The starting design is an antibody Fv directed against a DUF5405 domain-containing protein.

Target sequence: MKIDIGNYRIISDERQFIIQSIGYVTESKVTKKENIGKEKTKNLAYYTSFKNALKYLANKIVLDNDDIKIIMDKLNELERKIDNMEGKHYGRK

Starting Fv: VH: QITLKESGPTLVKPTQTLTLTCTVSGFSLTKHNVHWIRQPPGKALEWLGVIYFDGAADYNAAFMSRLTITKDNSKNQVVLTMNNMDPVDTATYYCARGIGDGTTFHYWGQGTLVTVSS VL: DIQMTQSPSSLSASVGDRVTITCKASQDIQESLAWYQQKPGKAPKLLIYDAYKRHTGVPDRFSGSGYGTDFTFTISSLQPEDIATYFCQQDKSMPYTFGQGTKLEIK

This is the structural model for those sequences.
């Protein structure tokens, strides 16, 4: 399972949910050209419950942004992605 | 100005419980994570754990059975509790914070040396 | 856990010399590698993060490079105030782990 919002991702393994930051390798005088554009991730937090992982991410969205419209847009995107995971087999809104 | 400062006992007997307090200033514990890291004399730093802005914590598995990190947001205090101290736990203990909520540490306390001896 | 192996353990150099320290991770950490300076009795000071990015206020003589498992830290022209222990840290995943350090002395 994988949910991306902004620079953050929730992934799961067998028993836990991992919050990652997402970035990309950029050009520098020491960067090999073959690596430019590759996705890079760091593991930030580990939760045994999806709800707690979502709360962490939702709190990050609120804390990282000063504009209430941006916060609401990102929270609505997160909610839509959750709804698509839950409802894709039920045919509801 | 962001600061962190460790306080607590400097001498602990084997088997006793260590309690250290990290007092922070210049930022809110409801918005930033705080880490505990120790350094045995002449040895590498060891990451102990983190308390997150939301009050959850993660620990290095090597210490997890005897380590607890808690905080009081209103007092700007993060508390490390480590049970069953042993002479090998003699180290300088630091609290630290990353840039933003990053995991490379720019803000460090001055450290406090804890000696565990009989 | 990701092991960080640093070399050399110590070195001695003259003012103006180019100094190189290496750090090797036991598994791929991409660019998730930092370098610190620590002087006796002081807390570590962050110099480099994400393998090559200098933290604000760090002099240009300090640089880093690497990707994957092999990383290099360089001081292009050693200054007297650079006497310290230098060490790497991976921040790819918990537990975050540190190299044993390289003690740098000036002749």

Residues are numbered sequentially along each chain, not by an antibody scheme. The light chain lies along a target strand that carries Lys40, Thr41, Lys42 and Asn43. Heavy CDR-H2 meets its continuation, target Leu44 to Tyr47, and a helix running from target Tyr56 to Leu63. All structures and binding changes described here come from computation, and none has been checked by experiment. Each mutant is compared with the parent sequence, meaning the best design up to that point.

The first mutant changes heavy alanine 56 to histidine, in CDR-H2, and predicted affinity rises sharply. Alanine only rests against target Tyr47. Histidine keeps that contact and adds a hydrogen bond to the backbone of target Tyr46, so the gain probably comes from a ring that can both pack and bond. The swap enters the parent sequence.

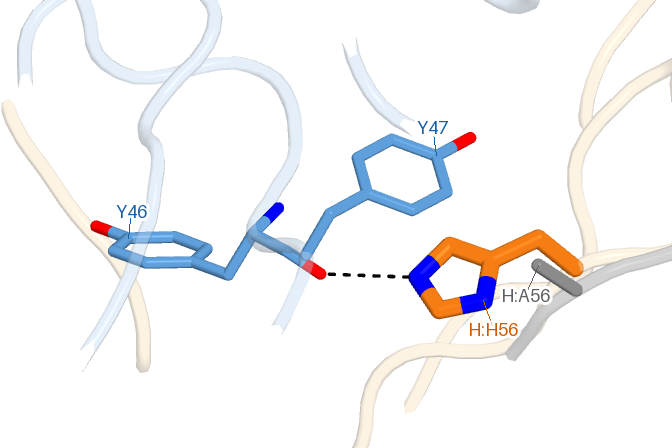
Heavy alanine 56 to histidine, with the old side chain in gray, the new one in orange, and target Tyr46 and Tyr47 in blue. Here and below, any dashes link polar atoms that lie close in one sampled model; the description keeps to bonds found in a majority of the models.

Changing light methionine 94 to leucine, in CDR-L3, is predicted to strengthen binding. Both residues lie against target Tyr46 and hydrogen-bond to it through their own backbone. Elsewhere, heavy Asp101 gains a hydrogen bond to target Ser21, while light Tyr96 loses one to the backbone of target Asn43. The less flexible leucine may be easier to hold in place, but the contacts give no clear explanation. This swap is also carried forward.

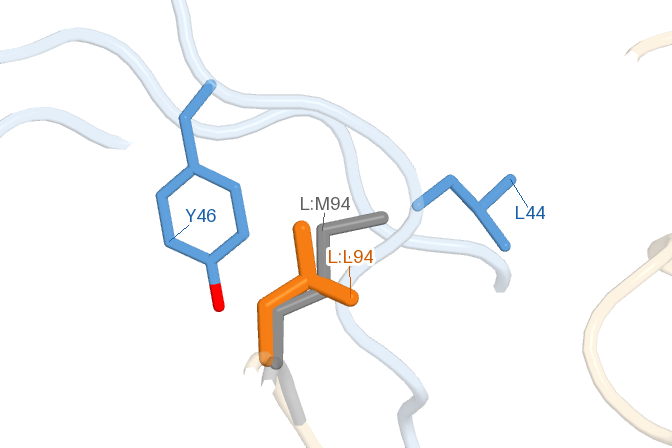
Light methionine 94 to leucine, beside target Leu44 and Tyr46.

With heavy lysine 31 to alanine, in CDR-H1, predicted binding is essentially unchanged. Lysine leans on target Leu63, which alanine hardly reaches, so this contact seems to contribute little. The parent sequence keeps lysine.

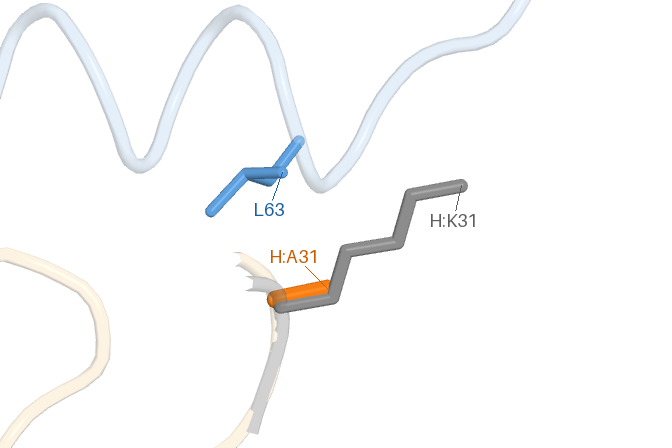
Heavy lysine 31 to alanine, near target Leu63.

In CDR-H2, heavy tyrosine 52 to phenylalanine is predicted to be tolerated, without a gain. Removing the hydroxyl removes a hydrogen bond to the backbone of target Leu44, but the ring still nestles against target Leu44, Ala45 and Tyr56. The bond may only just repay the cost of taking the hydroxyl out of water. Tyrosine stays.

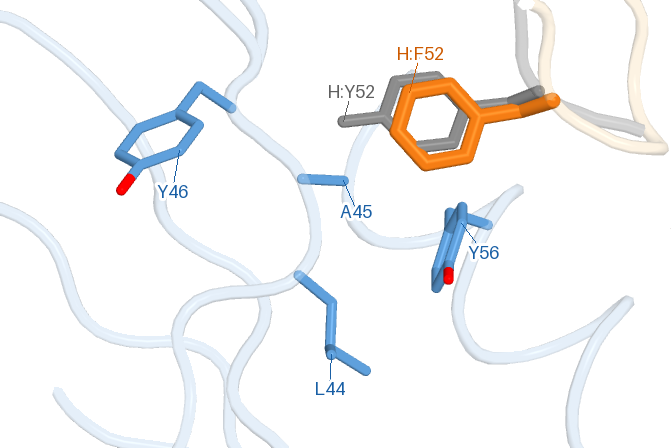
Heavy tyrosine 52 to phenylalanine, among target Leu44, Ala45, Tyr46 and Tyr56.

When the swap is heavy histidine 56 to aspartate, predicted affinity falls. Contact with target Tyr47 survives, but the hydrogen bond to the backbone of target Tyr46 goes. Heavy Tyr52 also loses its packing against target Leu44, and heavy Asp58 its packing against target Tyr46. Polarity alone appears insufficient here, perhaps because aspartate is shorter and cannot donate a hydrogen bond. Histidine is retained.

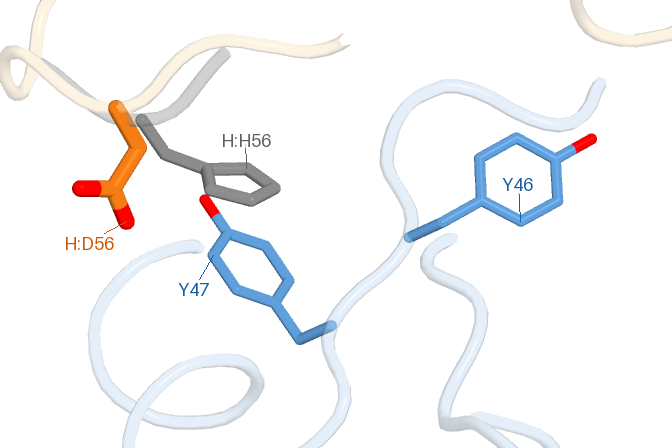
Heavy histidine 56 to aspartate, with target Tyr46 and Tyr47.

Heavy phenylalanine 53 to isoleucine, also in CDR-H2, is predicted to weaken binding. The ring spreads across Tyr56, Asn59, Lys60 and Leu63 of the target helix, whereas isoleucine reaches only target Tyr56. Both side chains are hydrophobic, so size and shape probably make the difference. Phenylalanine remains.

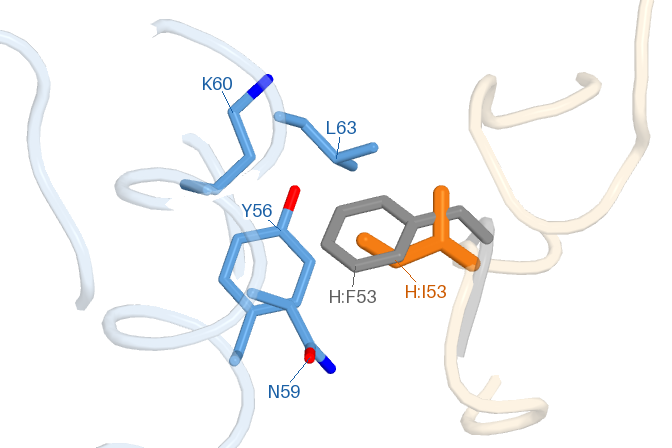
Heavy phenylalanine 53 to isoleucine, facing target Tyr56, Asn59, Lys60 and Leu63.

For light aspartate 50 to arginine, in CDR-L2, predicted binding is greatly reduced. Aspartate forms a salt bridge with target Lys42. Arginine gives that up and brings a positive charge close to target Lys40. Heavy Thr103 picks up a hydrogen bond to target Lys42, and light Lys53 no longer sits near the like charge of target Lys40, but these shifts apparently cannot offset a charge reversal beside the target lysines. The swap is dropped.

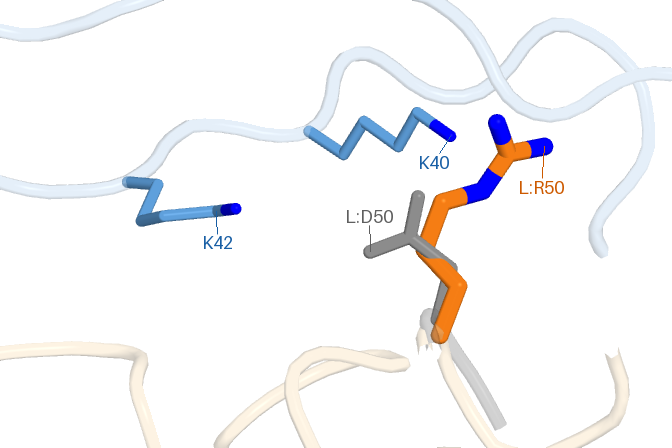
Light aspartate 50 to arginine, with target Lys40 and Lys42.

Heavy threonine 30 to glutamine leaves predicted affinity about level. Either residue at this CDR-H1 position only grazes target Leu63, and the longer side chain finds no new partner. The parent sequence stays as it is.

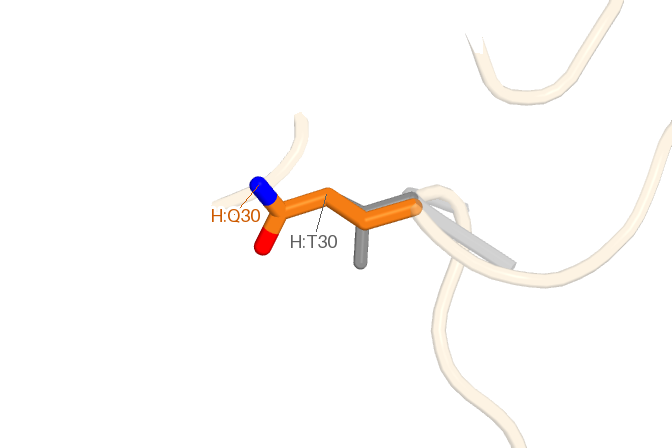
Heavy threonine 30 to glutamine, with no target residue close enough to be drawn.

In CDR-L3, light lysine 92 to leucine is predicted to be severely damaging. Lysine hydrogen-bonds to both the backbone and the side chain of target Thr41. Leucine has no polar tip and keeps only the backbone-to-backbone bond with target Asn43. The losses also spread: light Gln30 no longer bonds to the backbone of target Glu39, and packing disappears between light Ser93 and target Asn43 and between heavy Tyr52 and target Leu44. Lysine seems to help seat the Fv along the strand, and it is kept.

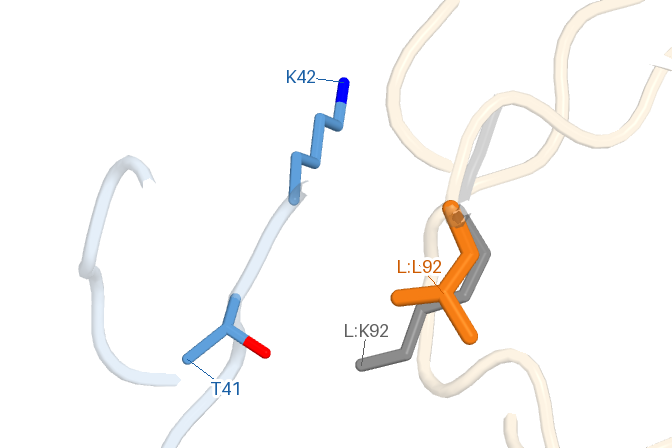
Light lysine 92 to leucine, beside target Thr41 and Lys42.

At the neighbouring position, light serine 93 to glutamate is predicted to be neutral. Both side chains touch target Asn43, and the added charge forms no salt bridge. An acid probably helps only where it can reach a partner. The swap is not adopted.

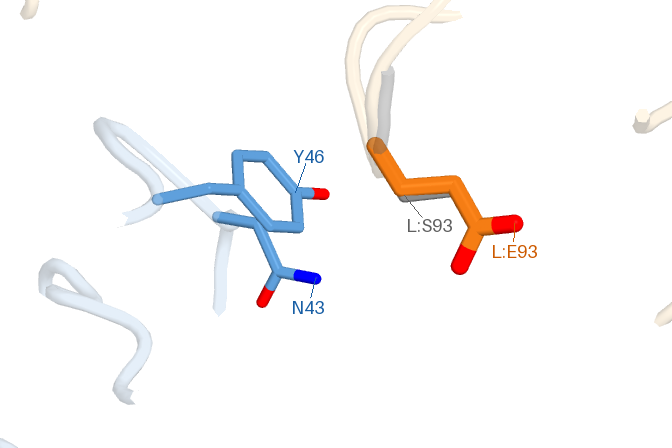
Light serine 93 to glutamate, with target Asn43 and Tyr46.

Changing light tyrosine 52 to phenylalanine, in CDR-L2, makes little difference to predicted binding. Either ring rests on Ser28 and Val30 in a target loop, which suggests that the hydroxyl is dispensable. The parent sequence retains tyrosine.

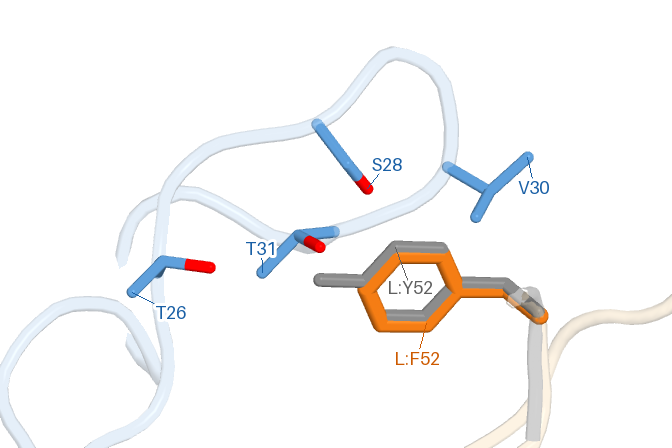
Light tyrosine 52 to phenylalanine, by target Thr26, Ser28, Val30 and Thr31.

With light leucine 94 to proline, predicted affinity falls. Proline contacts target Asn43 and Tyr46, but the hydrogen bond from this position's backbone to target Tyr46 is lost, consistent with proline having no amide hydrogen. Light Ser93 gains hydrogen bonds to those same target residues, heavy Asp58 stops packing against target Tyr46, and heavy Asp101 switches its hydrogen bond from target Ser21 to target Tyr8. The missing backbone bond and a stiffer loop are plausible causes, though hard to separate from these rearrangements. Leucine stays.

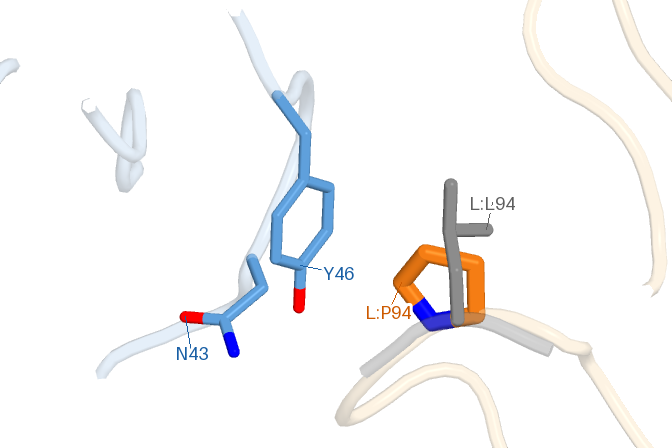
Light leucine 94 to proline, next to target Asn43 and Tyr46.

Light lysine 92 to glutamine is predicted to weaken binding. Glutamine preserves the bonds to the backbones of target Thr41 and Asn43 but misses the side chain of target Thr41. This partial replacement fits a milder loss than the one with leucine, although lysine's charge may matter too. The parent sequence keeps lysine.

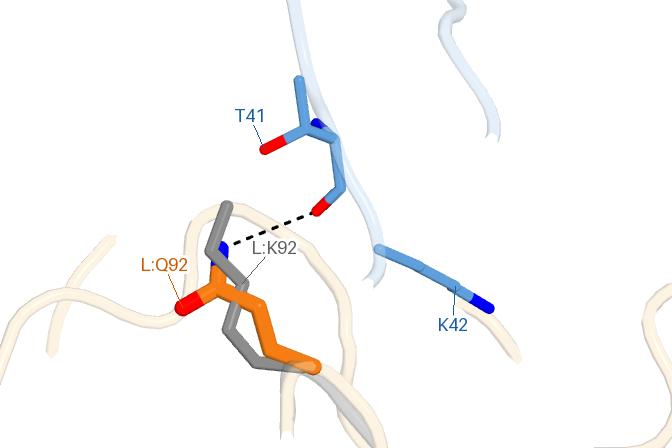
Light lysine 92 to glutamine, beside target Thr41 and Lys42.

In the mutant that takes light glutamine 30 to lysine, in CDR-L1, predicted affinity falls steeply. Glutamine hydrogen-bonds to the backbone of target Glu39 and Thr41 while lying against target Lys40. The mutant cannot be placed reliably on the target, so its contacts are unknown. Lost backbone bonds and repulsion from target Lys40 are reasonable guesses, but no more. Glutamine remains.

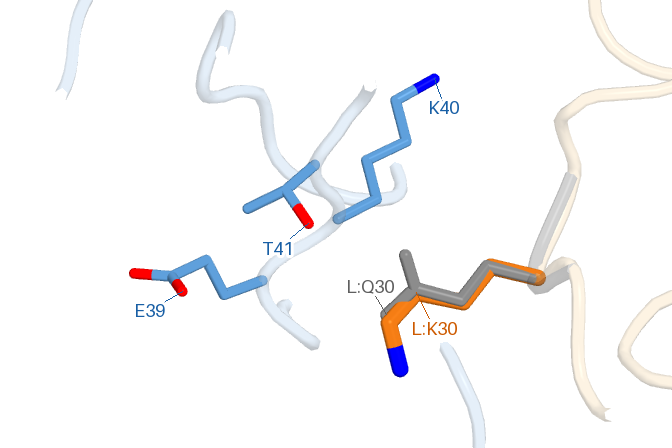
Light glutamine 30 to lysine, overlaid on the pose of the parent sequence, with target Glu39, Lys40 and Thr41.

Heavy aspartate 58 to asparagine, in CDR-H2, is predicted to be advantageous. Both residues pack against target Tyr46 and hydrogen-bond to its backbone, so the contacts do not explain the gain. One possibility is that a neutral amide costs less to bury than a carboxylate with no salt bridge to the target. Asparagine joins the parent sequence.

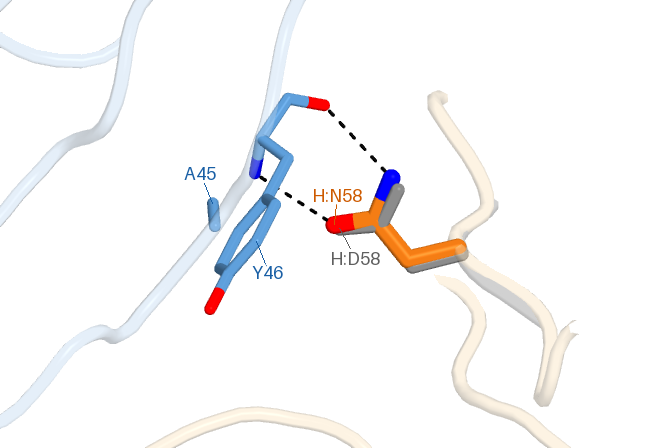
Heavy aspartate 58 to asparagine, with target Ala45 and Tyr46.

After the swap of heavy tyrosine 52 to leucine, predicted binding is about the same. Leucine gives up target Leu44 and Tyr56, keeps target Ala45 and reaches target Tyr47. Heavy Asn58 and light Leu94 now also touch target Ala45, and the backbone of heavy Tyr59 bonds to target Tyr46 as that of light Leu94 lets go. These gains and losses seem to cancel, and tyrosine is retained.

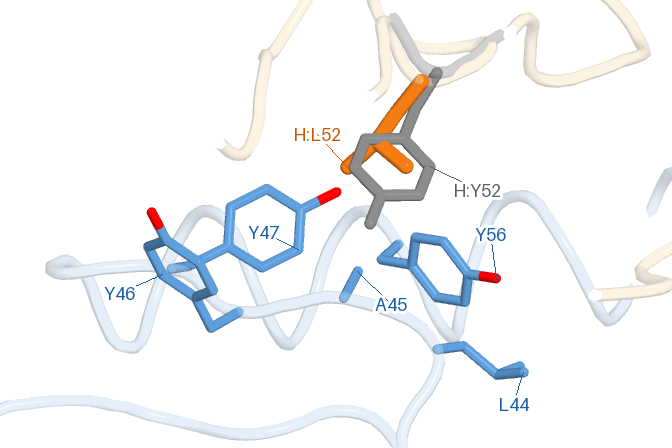
Heavy tyrosine 52 to leucine, among target Leu44, Ala45, Tyr46, Tyr47 and Tyr56.

Light serine 93 to threonine is predicted to be tolerated but brings no advantage. Threonine maintains the contact with target Asn43 and adds hydrogen bonds to target Asn43 and Tyr46. Such bonds may simply replace ones made with water, so an extra contact in a model need not mean a gain. Serine stays.

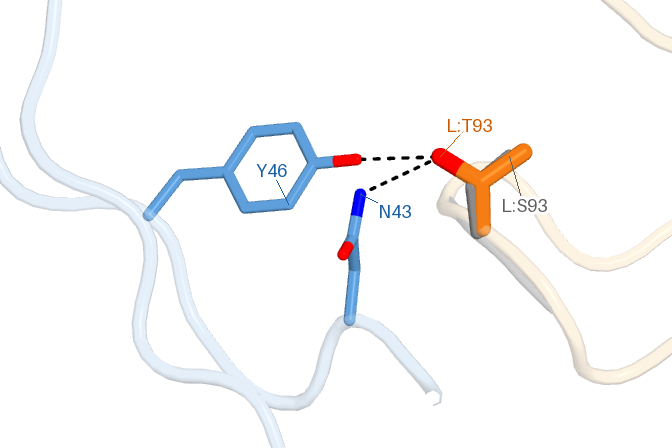
Light serine 93 to threonine, near target Asn43 and Tyr46.

Changing light aspartate 91 to tyrosine, in CDR-L3, is predicted to weaken binding greatly. Tyrosine still lies against target Lys42 but cannot reproduce aspartate's salt bridge with it. Charge pairing is probably what this position supplies, though the ring's bulk may add to the penalty. The swap is discarded.

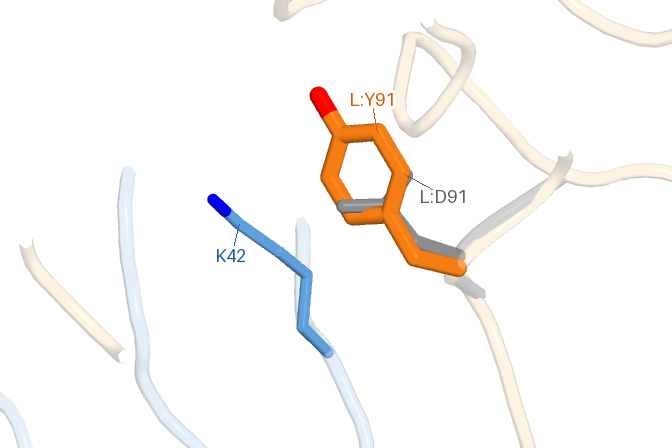
Light aspartate 91 to tyrosine, with target Lys42.

The best design overall combines heavy alanine 56 to histidine, light methionine 94 to leucine and heavy aspartate 58 to asparagine. Its predicted binding is much improved over the start, and its interface is modelled with confidence.

Final Fv: VH: QITLKESGPTLVKPTQTLTLTCTVSGFSLTKHNVHWIRQPPGKALEWLGVIYFDGHANYNAAFMSRLTITKDNSKNQVVLTMNNMDPVDTATYYCARGIGDGTTFHYWGQGTLVTVSS VL: DIQMTQSPSSLSASVGDRVTITCKASQDIQESLAWYQQKPGKAPKLLIYDAYKRHTGVPDRFSGSGYGTDFTFTISSLQPEDIATYFCQQDKSLPYTFGQGTKLEIK

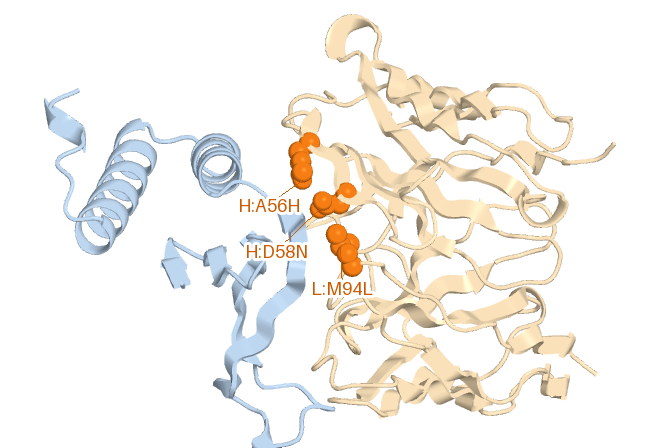
The whole final complex, with the target in pale blue, the Fv in pale orange, and the side chains that differ from the start as orange spheres.

Against this target, the predictions favor a binder that hydrogen-bonds along the strand, pairs with its lysines and covers the adjoining helix. On the light chain, that means acidic Asp50 and Asp91 around target Lys42, the Gln30 amide against the target backbone, and the long donor Lys92 at target Thr41. Around target Tyr46 and Tyr47, where all the predicted gains arise, they favor a hydrogen-bonding ring at heavy 56, a neutral amide at heavy 58 and leucine at light 94. The target helix is better served by a broad aromatic ring at heavy 53 than by a branched side chain.

Heavy 30, 31 and 52 and light 52 and 93 accept the swaps tried without predicted benefit. The predictions argue against positive charge at light 30 or 50, losing either salt bridge to target Lys42, removing the lysine at light 92, acids at heavy 56 or 58, and proline at light 94.